Designing a minibinder against an AbiEii/AbiGii family toxin

How do you cover exposed aromatic rings when charged and polar groups sit right beside them? That is the problem posed by this site on a nucleotidyl transferase of the AbiEii/AbiGii toxin family, from the Patescibacteria group. Every structure and change in binding here is computed, not measured.

The target: MAKINLNHEQNLFLKQIRHSSLSQSFYFTGGTALAYYYLQHRLSEDLDFFSKQEFEPLEITTYLKSLKDVLAYKSFDFQSSFNRNIYQLRFGQGRFLKVEFTYFPFEQIELPRNDNCLLVDSLTDIAANKLFTIAQKPRGRDYYDLYAIQLHQPIDFKQLRLQAKAKFDWHIDPLQLGTQFNRVAEFMDDPILTKRLPRQAVINFFSNLAKSFKDEFLLV

The starting binder: MSKEERAEEEEEEIIREIRRLAELEKKLDEEGDDDDDFDLLFAVLVIYAKYRKAKKSGSGDFKGLIEAAEKLIYKVMKKLQKKRRR

Folding the sequences together gives this model.
Amino acid sequence: MAKINLNHEQNLFLKQIRHSSLSQSFYFTGGTALAYYYLQHRLSEDLDFFSKQEFEPLEITTYLKSLKDVLAYKSFDFQSSFNRNIYQLRFGQGRFLKVEFTYFPFEQIELPRNDNCLLVDSLTDIAANKLFTIAQKPRGRDYYDLYAIQLHQPIDFKQLRLQAKAKFDWHIDPLQLGTQFNRVAEFMDDPILTKRLPRQAVINFFSNLAKSFKDEFLLV
Amino acid sequence: MSKEERAEEEEEEIIREIRRLAELEKKLDEEGDDDDDFDLLFAVLVIYAKYRKAKKSGSGDFKGLIEAAEKLIYKVMKKLQKKRRR
């Protein structure tokens, strides 16, 4: 019984969206999808949805307004940041729920899971996105998430690099990636963990992984 | 819509995106907010995917503008990769 449950507002939101037209193009992804559907490893509150299809933010705003009574929120704020549409639903007593809808036109590596009309991103795609983020601009939680995925389902990191390169059509230099793997200790934004993932174990794992990418280069 | 109007509209869109990329590139020099840098990463990739599609369509009229956009995209990505956390 160590399963992390979604809070009331998260559960209601996910229940409602699977009955909407948005569920046909958006899929549930990011840290909360990872934590809830796969790993049970850390707290994660935000709900992230990606679509490969362009959409009008007004469609989402109209949908959220239709949910006011069933979700019992008081108000929401909308913020657009490039391809991201961020909604902060406000509840009484300082509680809020952040929901994000992002245009993300990259072909998934694996088909999403269908959980009663809720499309959920694959573990492979979440891992590929995390690897790509680490290669470019890491955050501390990205290292913990990728390590936790590895413990749950071992990753062929050399294959994952090639999968991420194909997904994003962007070269990921193996030596540069190894350099980024050695940077775990530089990041202080550790997540609130619900499984034991010691910081030193994360550092050691990526340090060893970095060596394997360096050794491959030297054999040429 | 006429051919000239479509070409003019497409050119204007590319120019707007080049200006946006240039502004993003300068913003990376000035600040260290990690959340803003994360937003930039995937926003730049979305723009890049768009230009990869435009390149496949084979329009030679915009070759120089597309090349300029790609140079900025690589410059932004290189800066993101090298940027130290704060």

Our 86-residue binder lays its second helix across the site, flanked by its first and third. Each variant is compared with the baseline, the best design so far. Swaps are always in the binder, and the residues they touch belong to the target.

We begin with Leu40→Tyr/Leu41→Phe/Phe42→His/Arg52→Trp. In the second helix, Leu40 touches Phe82, Leu41 and Phe42 share Phe132, and Arg52 pairs with Asp169. The predicted interaction is greatly weakened. No reliable pose emerges, perhaps because a salt bridge and hydrophobic packing are disturbed together.

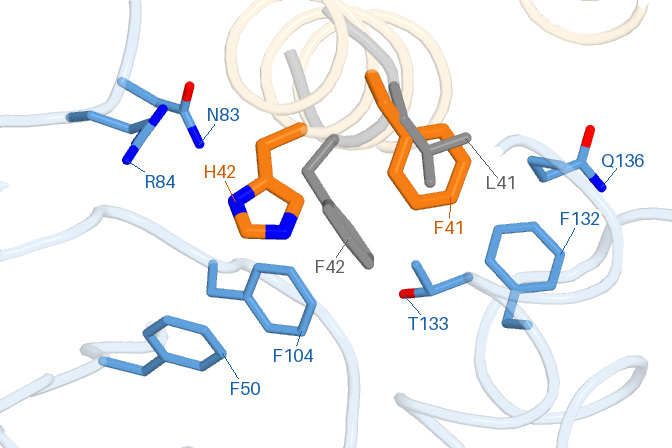
Phe42→His and Leu41→Phe near target Phe104, Phe132 and Gln136, with old side chains gray, new ones orange and target residues blue. These views use one predicted model apiece and draw its polar contacts as dashes; the text goes by what most predictions agree on, which may be fewer bonds.

In Glu17→Tyr/Leu45→Val, the first-helix glutamate has no steady partner, while Leu45 nestles among Phe106, Phe132 and Phe168. The modelled interface is plausibly less stable. Tyr17 finds no partner either. Val45 keeps those rings, but other binder residues lose Phe132 and Trp170, suggesting that the shorter side chain unsettles nearby packing.

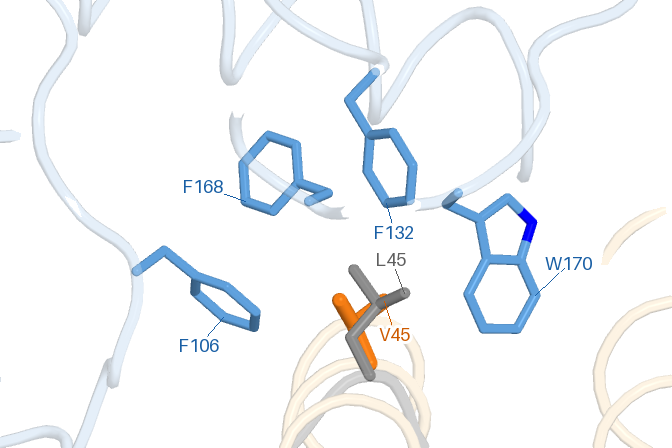
Leu45→Val among target Phe106, Phe132, Phe168 and Trp170.

Asp37→Phe/Phe42→Asp/Ala43→Arg/Tyr48→His alters residues touching Lys137, Phe132, Phe82 and Trp170, respectively. It produces much looser predicted binding. The binder has no dependable placement, and putting charges against aromatic rings is a likely cost.

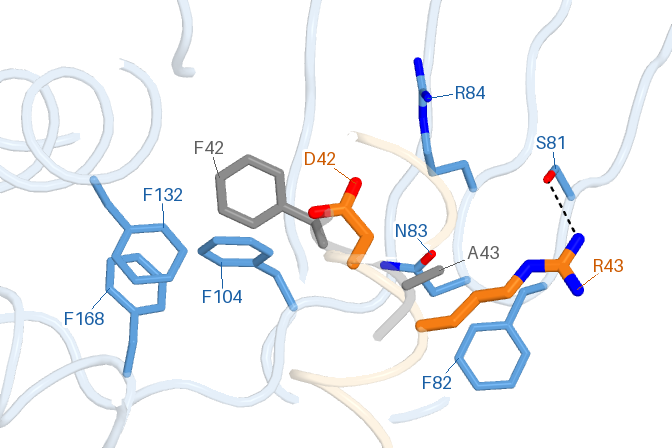
Phe42→Asp and Ala43→Arg near target Phe82, Phe104 and Phe132.

Next comes Ala43→Asp/Tyr48→Asn/Ala49→Gly/Tyr74→Lys. The alanines touch Phe82 and Phe106, respectively, and both tyrosines touch Trp170. The computed interaction is preserved. Asp43 hydrogen-bonds to Asn83 and pairs with target Arg84, while Asn48 bonds to the Asp169 backbone. These polar gains may offset the packing lost at Gly49 and Lys74.

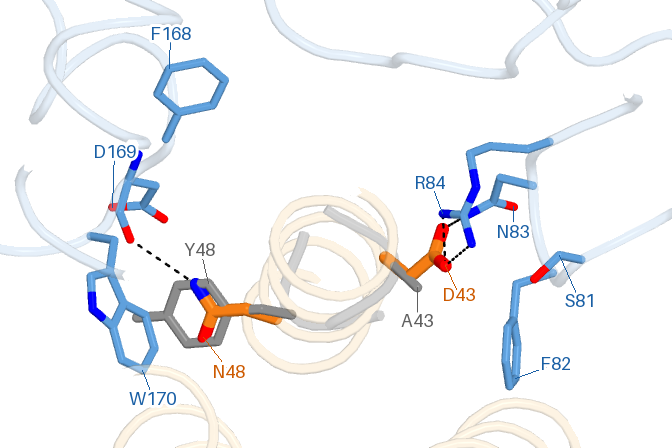
Ala43→Asp and Tyr48→Asn near target Asn83, Arg84, Asp169 and Trp170.

Gln81→Ser/Arg84→Trp changes the third helix, where Gln81 hydrogen-bonds to Gln176 and the Ala135 backbone, and binder Arg84 grazes Arg183. The predicted interface is plausibly less stable. The binder shifts, with Trp84 against Gln136 and Lys137. Ser81 makes no lasting contact, probably for lack of reach.

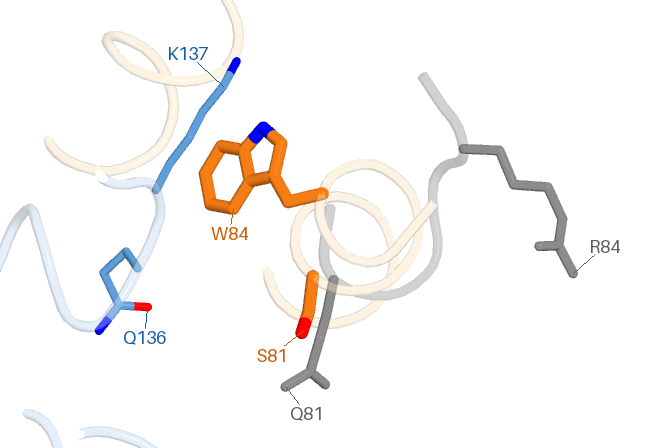
Arg84→Trp and Gln81→Ser near target Gln136 and Lys137, with the old binder laid onto the new pose.

Leu45→Ala/Arg85→Gln trims the leucine in the phenylalanine cluster and replaces a tail residue resting on Phe187. Predicted binding is much looser. No convincing pose forms, possibly because a methyl group cannot fill leucine's space.

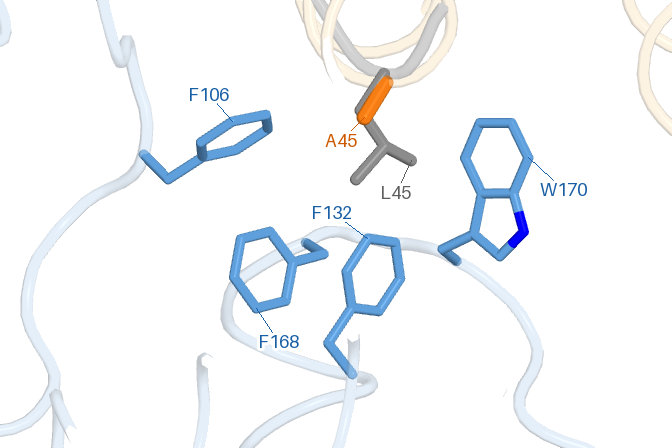
Leu45→Ala among target Phe106, Phe132, Phe168 and Trp170.

In Phe38→Leu/Asp39→Met, the outgoing ring touches Thr133 and Arg139, and the aspartate pairs with target Arg84. The modelled interaction holds about steady. Leu38 keeps both partners, and Met39 still lies along the arginine. New salt bridges from binder Asp35 and Asp37 may compensate for the lost one.

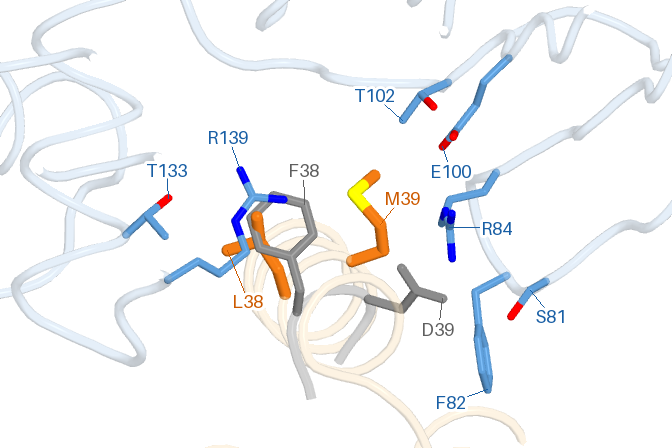
Phe38→Leu and Asp39→Met near target Arg84, Thr133 and Arg139.

Leu40→Phe/Ala43→Thr replaces two residues resting on Phe82. The computed interface is plausibly less stable. Thr43 retains that contact and hydrogen-bonds to Asn83, but Phe40 loses hold of the target. A rigid ring may fit here less easily than leucine.

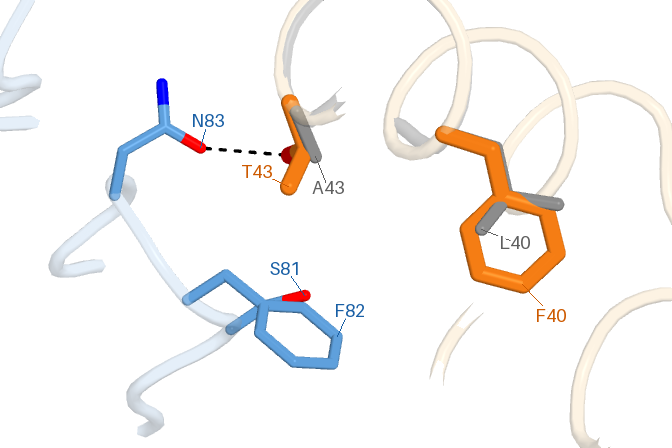
Ala43→Thr and Leu40→Phe beside target Phe82 and Asn83.

Phe38→Leu/Phe42→Tyr/Leu80→His/Arg85→Lys changes residues touching Thr133, Phe132, Lys137 (lightly) and Phe187, respectively. It produces much looser predicted binding, without a trustworthy pose. Leu38 was tolerated earlier, so suspicion falls on the others, including a hydroxyl brought toward the target's phenylalanines.

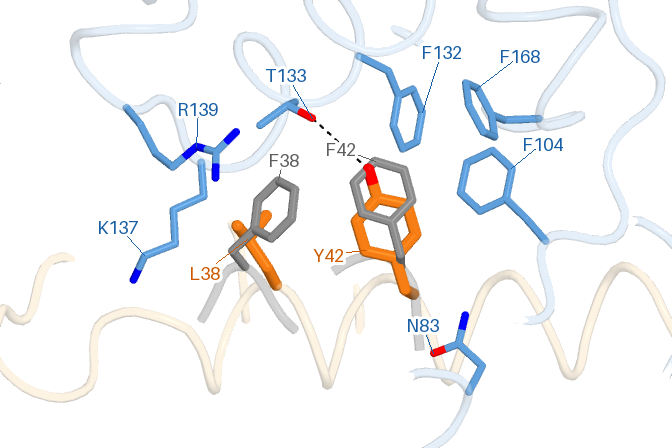
Phe42→Tyr and Phe38→Leu near target Phe104, Phe132 and Thr133.

In Leu41→Phe/Gln81→His, the leucine lies against Phe132, Thr133 and Gln136, and the glutamine bonds to Ala135 and Gln176. The predicted interaction is greatly strengthened, making this the new baseline. Phe41 covers Phe132 and Gln136. His81 keeps the Ala135 backbone bond, bonds to Gln136 and presses against both glutamines. Flat rings may suit these amides, though neither swap can take sole credit. Phe41 also appeared in our first variant, a reminder of how much companion swaps can matter.

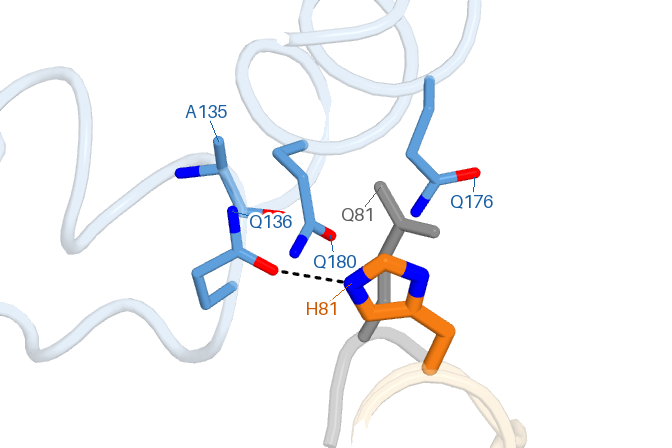
Gln81→His beside target Ala135, Gln136 and Gln176.

Phe42→Thr/Ala43→Arg/Arg52→Lys/Ile73→Lys changes residues touching the phenylalanine cluster, Phe82, Asp169 and Trp170, respectively. The modelled interface is plausibly far less stable. With no credible pose to inspect, we can only suspect that too much nonpolar surface turns polar.

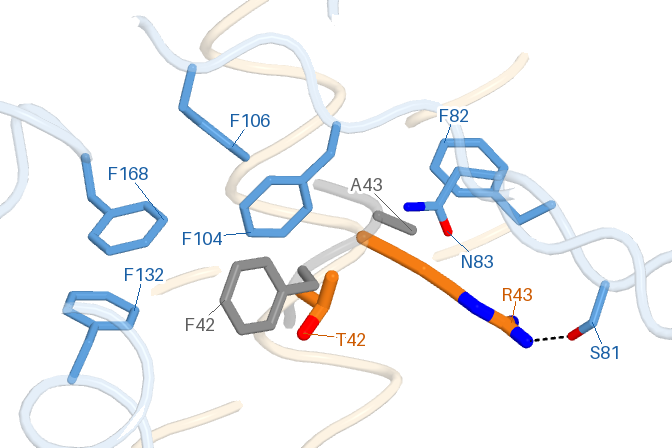
Phe42→Thr and Ala43→Arg near target Phe82, Phe104 and Phe132.

Phe42→Gln/His81→Gln replaces the ring in that cluster and the histidine bonded to Ala135 and Gln136. Predicted binding is much looser. Gln42 only brushes Asn83 and Phe104, while Gln81 bonds to Gln136 but loses Ala135 and Gln176. Thinner packing at both spots is a likely cause.

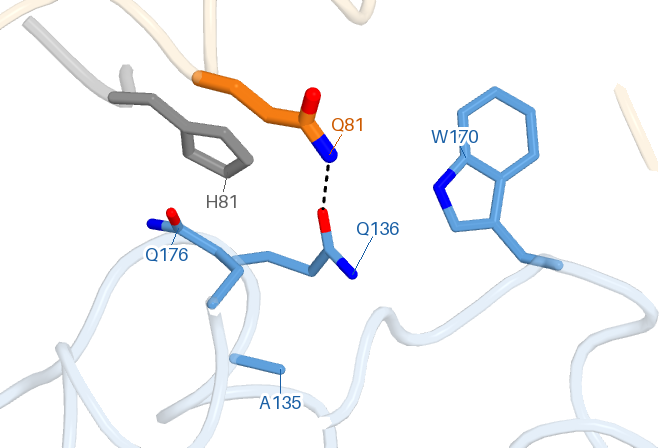
His81→Gln near target Ala135, Gln136 and Gln176.

Now consider Phe42→Val/Ala49→Tyr/Tyr74→Lys/His81→Tyr. Phe42 sits in the cluster, Ala49 touches Phe106, Tyr74 touches Trp170, and His81 bonds to Ala135 and Gln136. The computed interaction is strengthened, and all four swaps enter the baseline. Tyr49 spreads over Pro105, Phe106 and Asp169 and hydrogen-bonds to the Glu107 backbone. Lys74 rests on Trp170 and Tyr81 on Gln176. Val42 hardly meets the target, so a ring there is dispensable in this setting, perhaps because Tyr49 makes up for it.

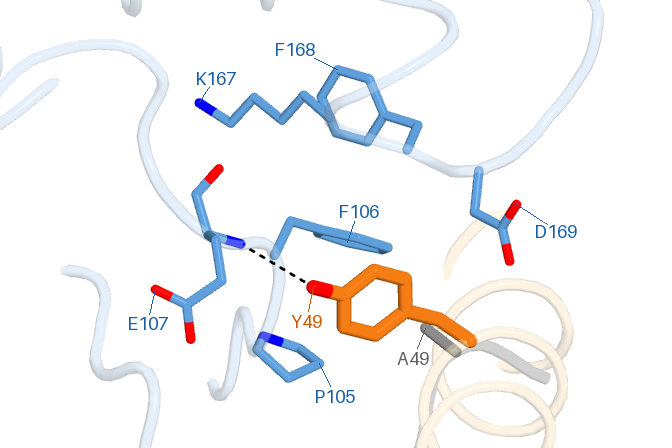
Ala49→Tyr beside target Pro105, Phe106, Glu107 and Asp169.

In Asp39→Tyr/Lys50→Gln, the aspartate bonds to Ser81 and pairs with target Arg84, while the lysine pairs with Glu54. The predicted interface is plausibly far less stable. Tyr39 lies on the arginine and Gln50 bonds to Tyr103, but the binder shifts and its first-helix leucines leave Phe82. Those salt bridges may have helped position it.

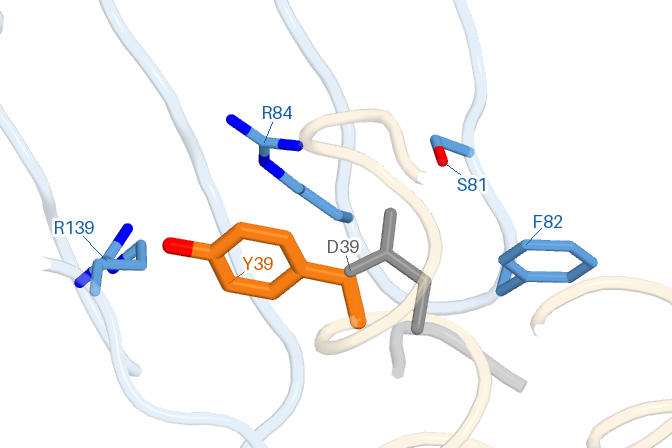
Asp39→Tyr near target Ser81, Phe82 and Arg84.

Leu45→Val/Tyr81→Glu changes the central leucine, which now also touches Trp170, and the ring on Gln176. It produces much looser predicted binding. Val45 no longer reaches Phe168, and Glu81 finds no steady partner. Both side chains seem to cover too little surface.

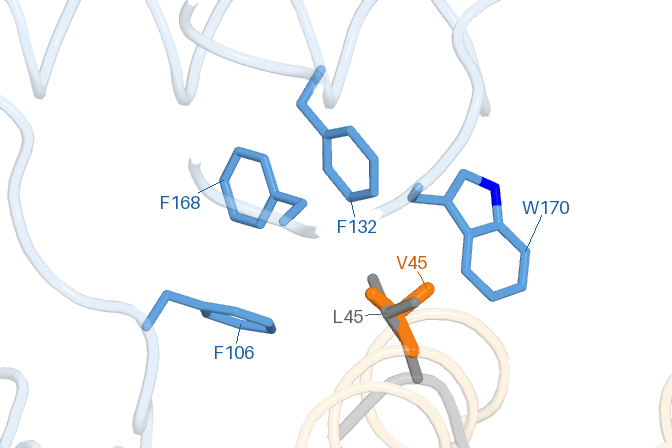
Leu45→Val among target Phe106, Phe132, Phe168 and Trp170.

Asp39→Glu/Tyr49→Gly lengthens the acid paired with target Arg84 and removes the ring over Pro105 and Phe106. The modelled interaction is greatly weakened, leaving no reliable pose. Glycine was tolerated here while the binder still had Phe42, so the design may now depend on Tyr49, although Glu39 could contribute too.

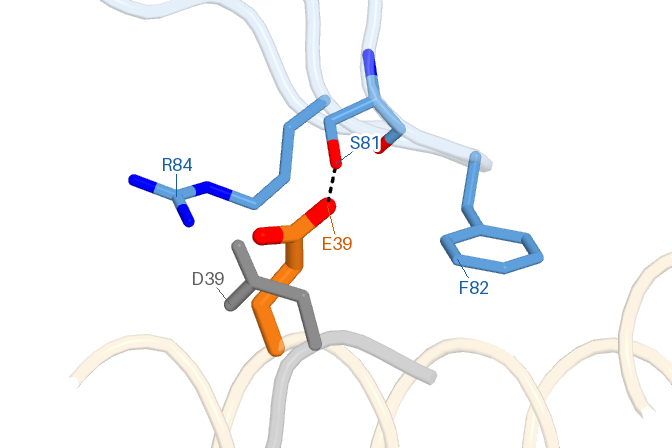
Asp39→Glu near target Ser81, Phe82 and Arg84.

Leu40→Tyr/Ala43→Ser/Leu45→Phe/Lys53→Arg alters two residues on Phe82, the central leucine and the partner of Glu107. The predicted interface is plausibly far less stable. Larger rings may crowd the fit, but without a settled pose the cause stays open.

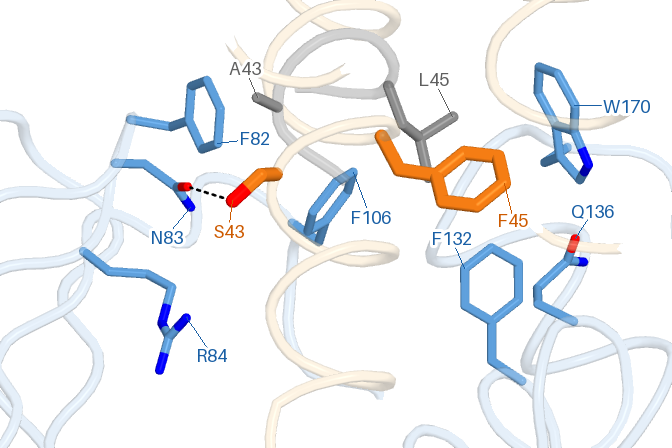
Leu45→Phe and Ala43→Ser near target Phe82, Phe106, Phe132 and Trp170.

The best design carries Leu41→Phe/Phe42→Val/Ala49→Tyr/Tyr74→Lys/Gln81→Tyr. It is predicted to bind far better than the start, with a confidently modelled interface.

Its sequence: MSKEERAEEEEEEIIREIRRLAELEKKLDEEGDDDDDFDLFVAVLVIYYKYRKAKKSGSGDFKGLIEAAEKLIKKVMKKLYKKRRR

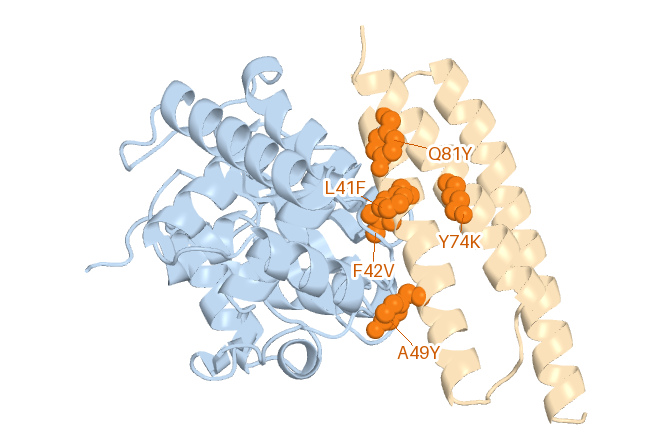
The final complex, with the target pale blue, the binder pale orange and side chains that differ from the start as orange spheres.

So what does this target want? The predictions favor a nonpolar center, with binder Leu45 among target Phe106, Phe132, Phe168 and Trp170, and binder Phe41 over Phe132 and Gln136. They favor tyrosine at binder position 49, where it can both pack and hydrogen-bond, and histidine or tyrosine at 81, against Gln176. Binder Leu21, Leu24, Leu40 and Ala43 cover target Phe82. Around the edge, binder Asp39, Lys50, Arg52 and Lys53 complement target Arg84, Glu54, Asp169 and Glu107, respectively.

The predictions disfavor resizing binder Leu45, rings at 40, arginine at 43, polar side chains at 42, and serine or glutamate at 81. Since every swap came with others, these are patterns across variants, and none is an isolated effect.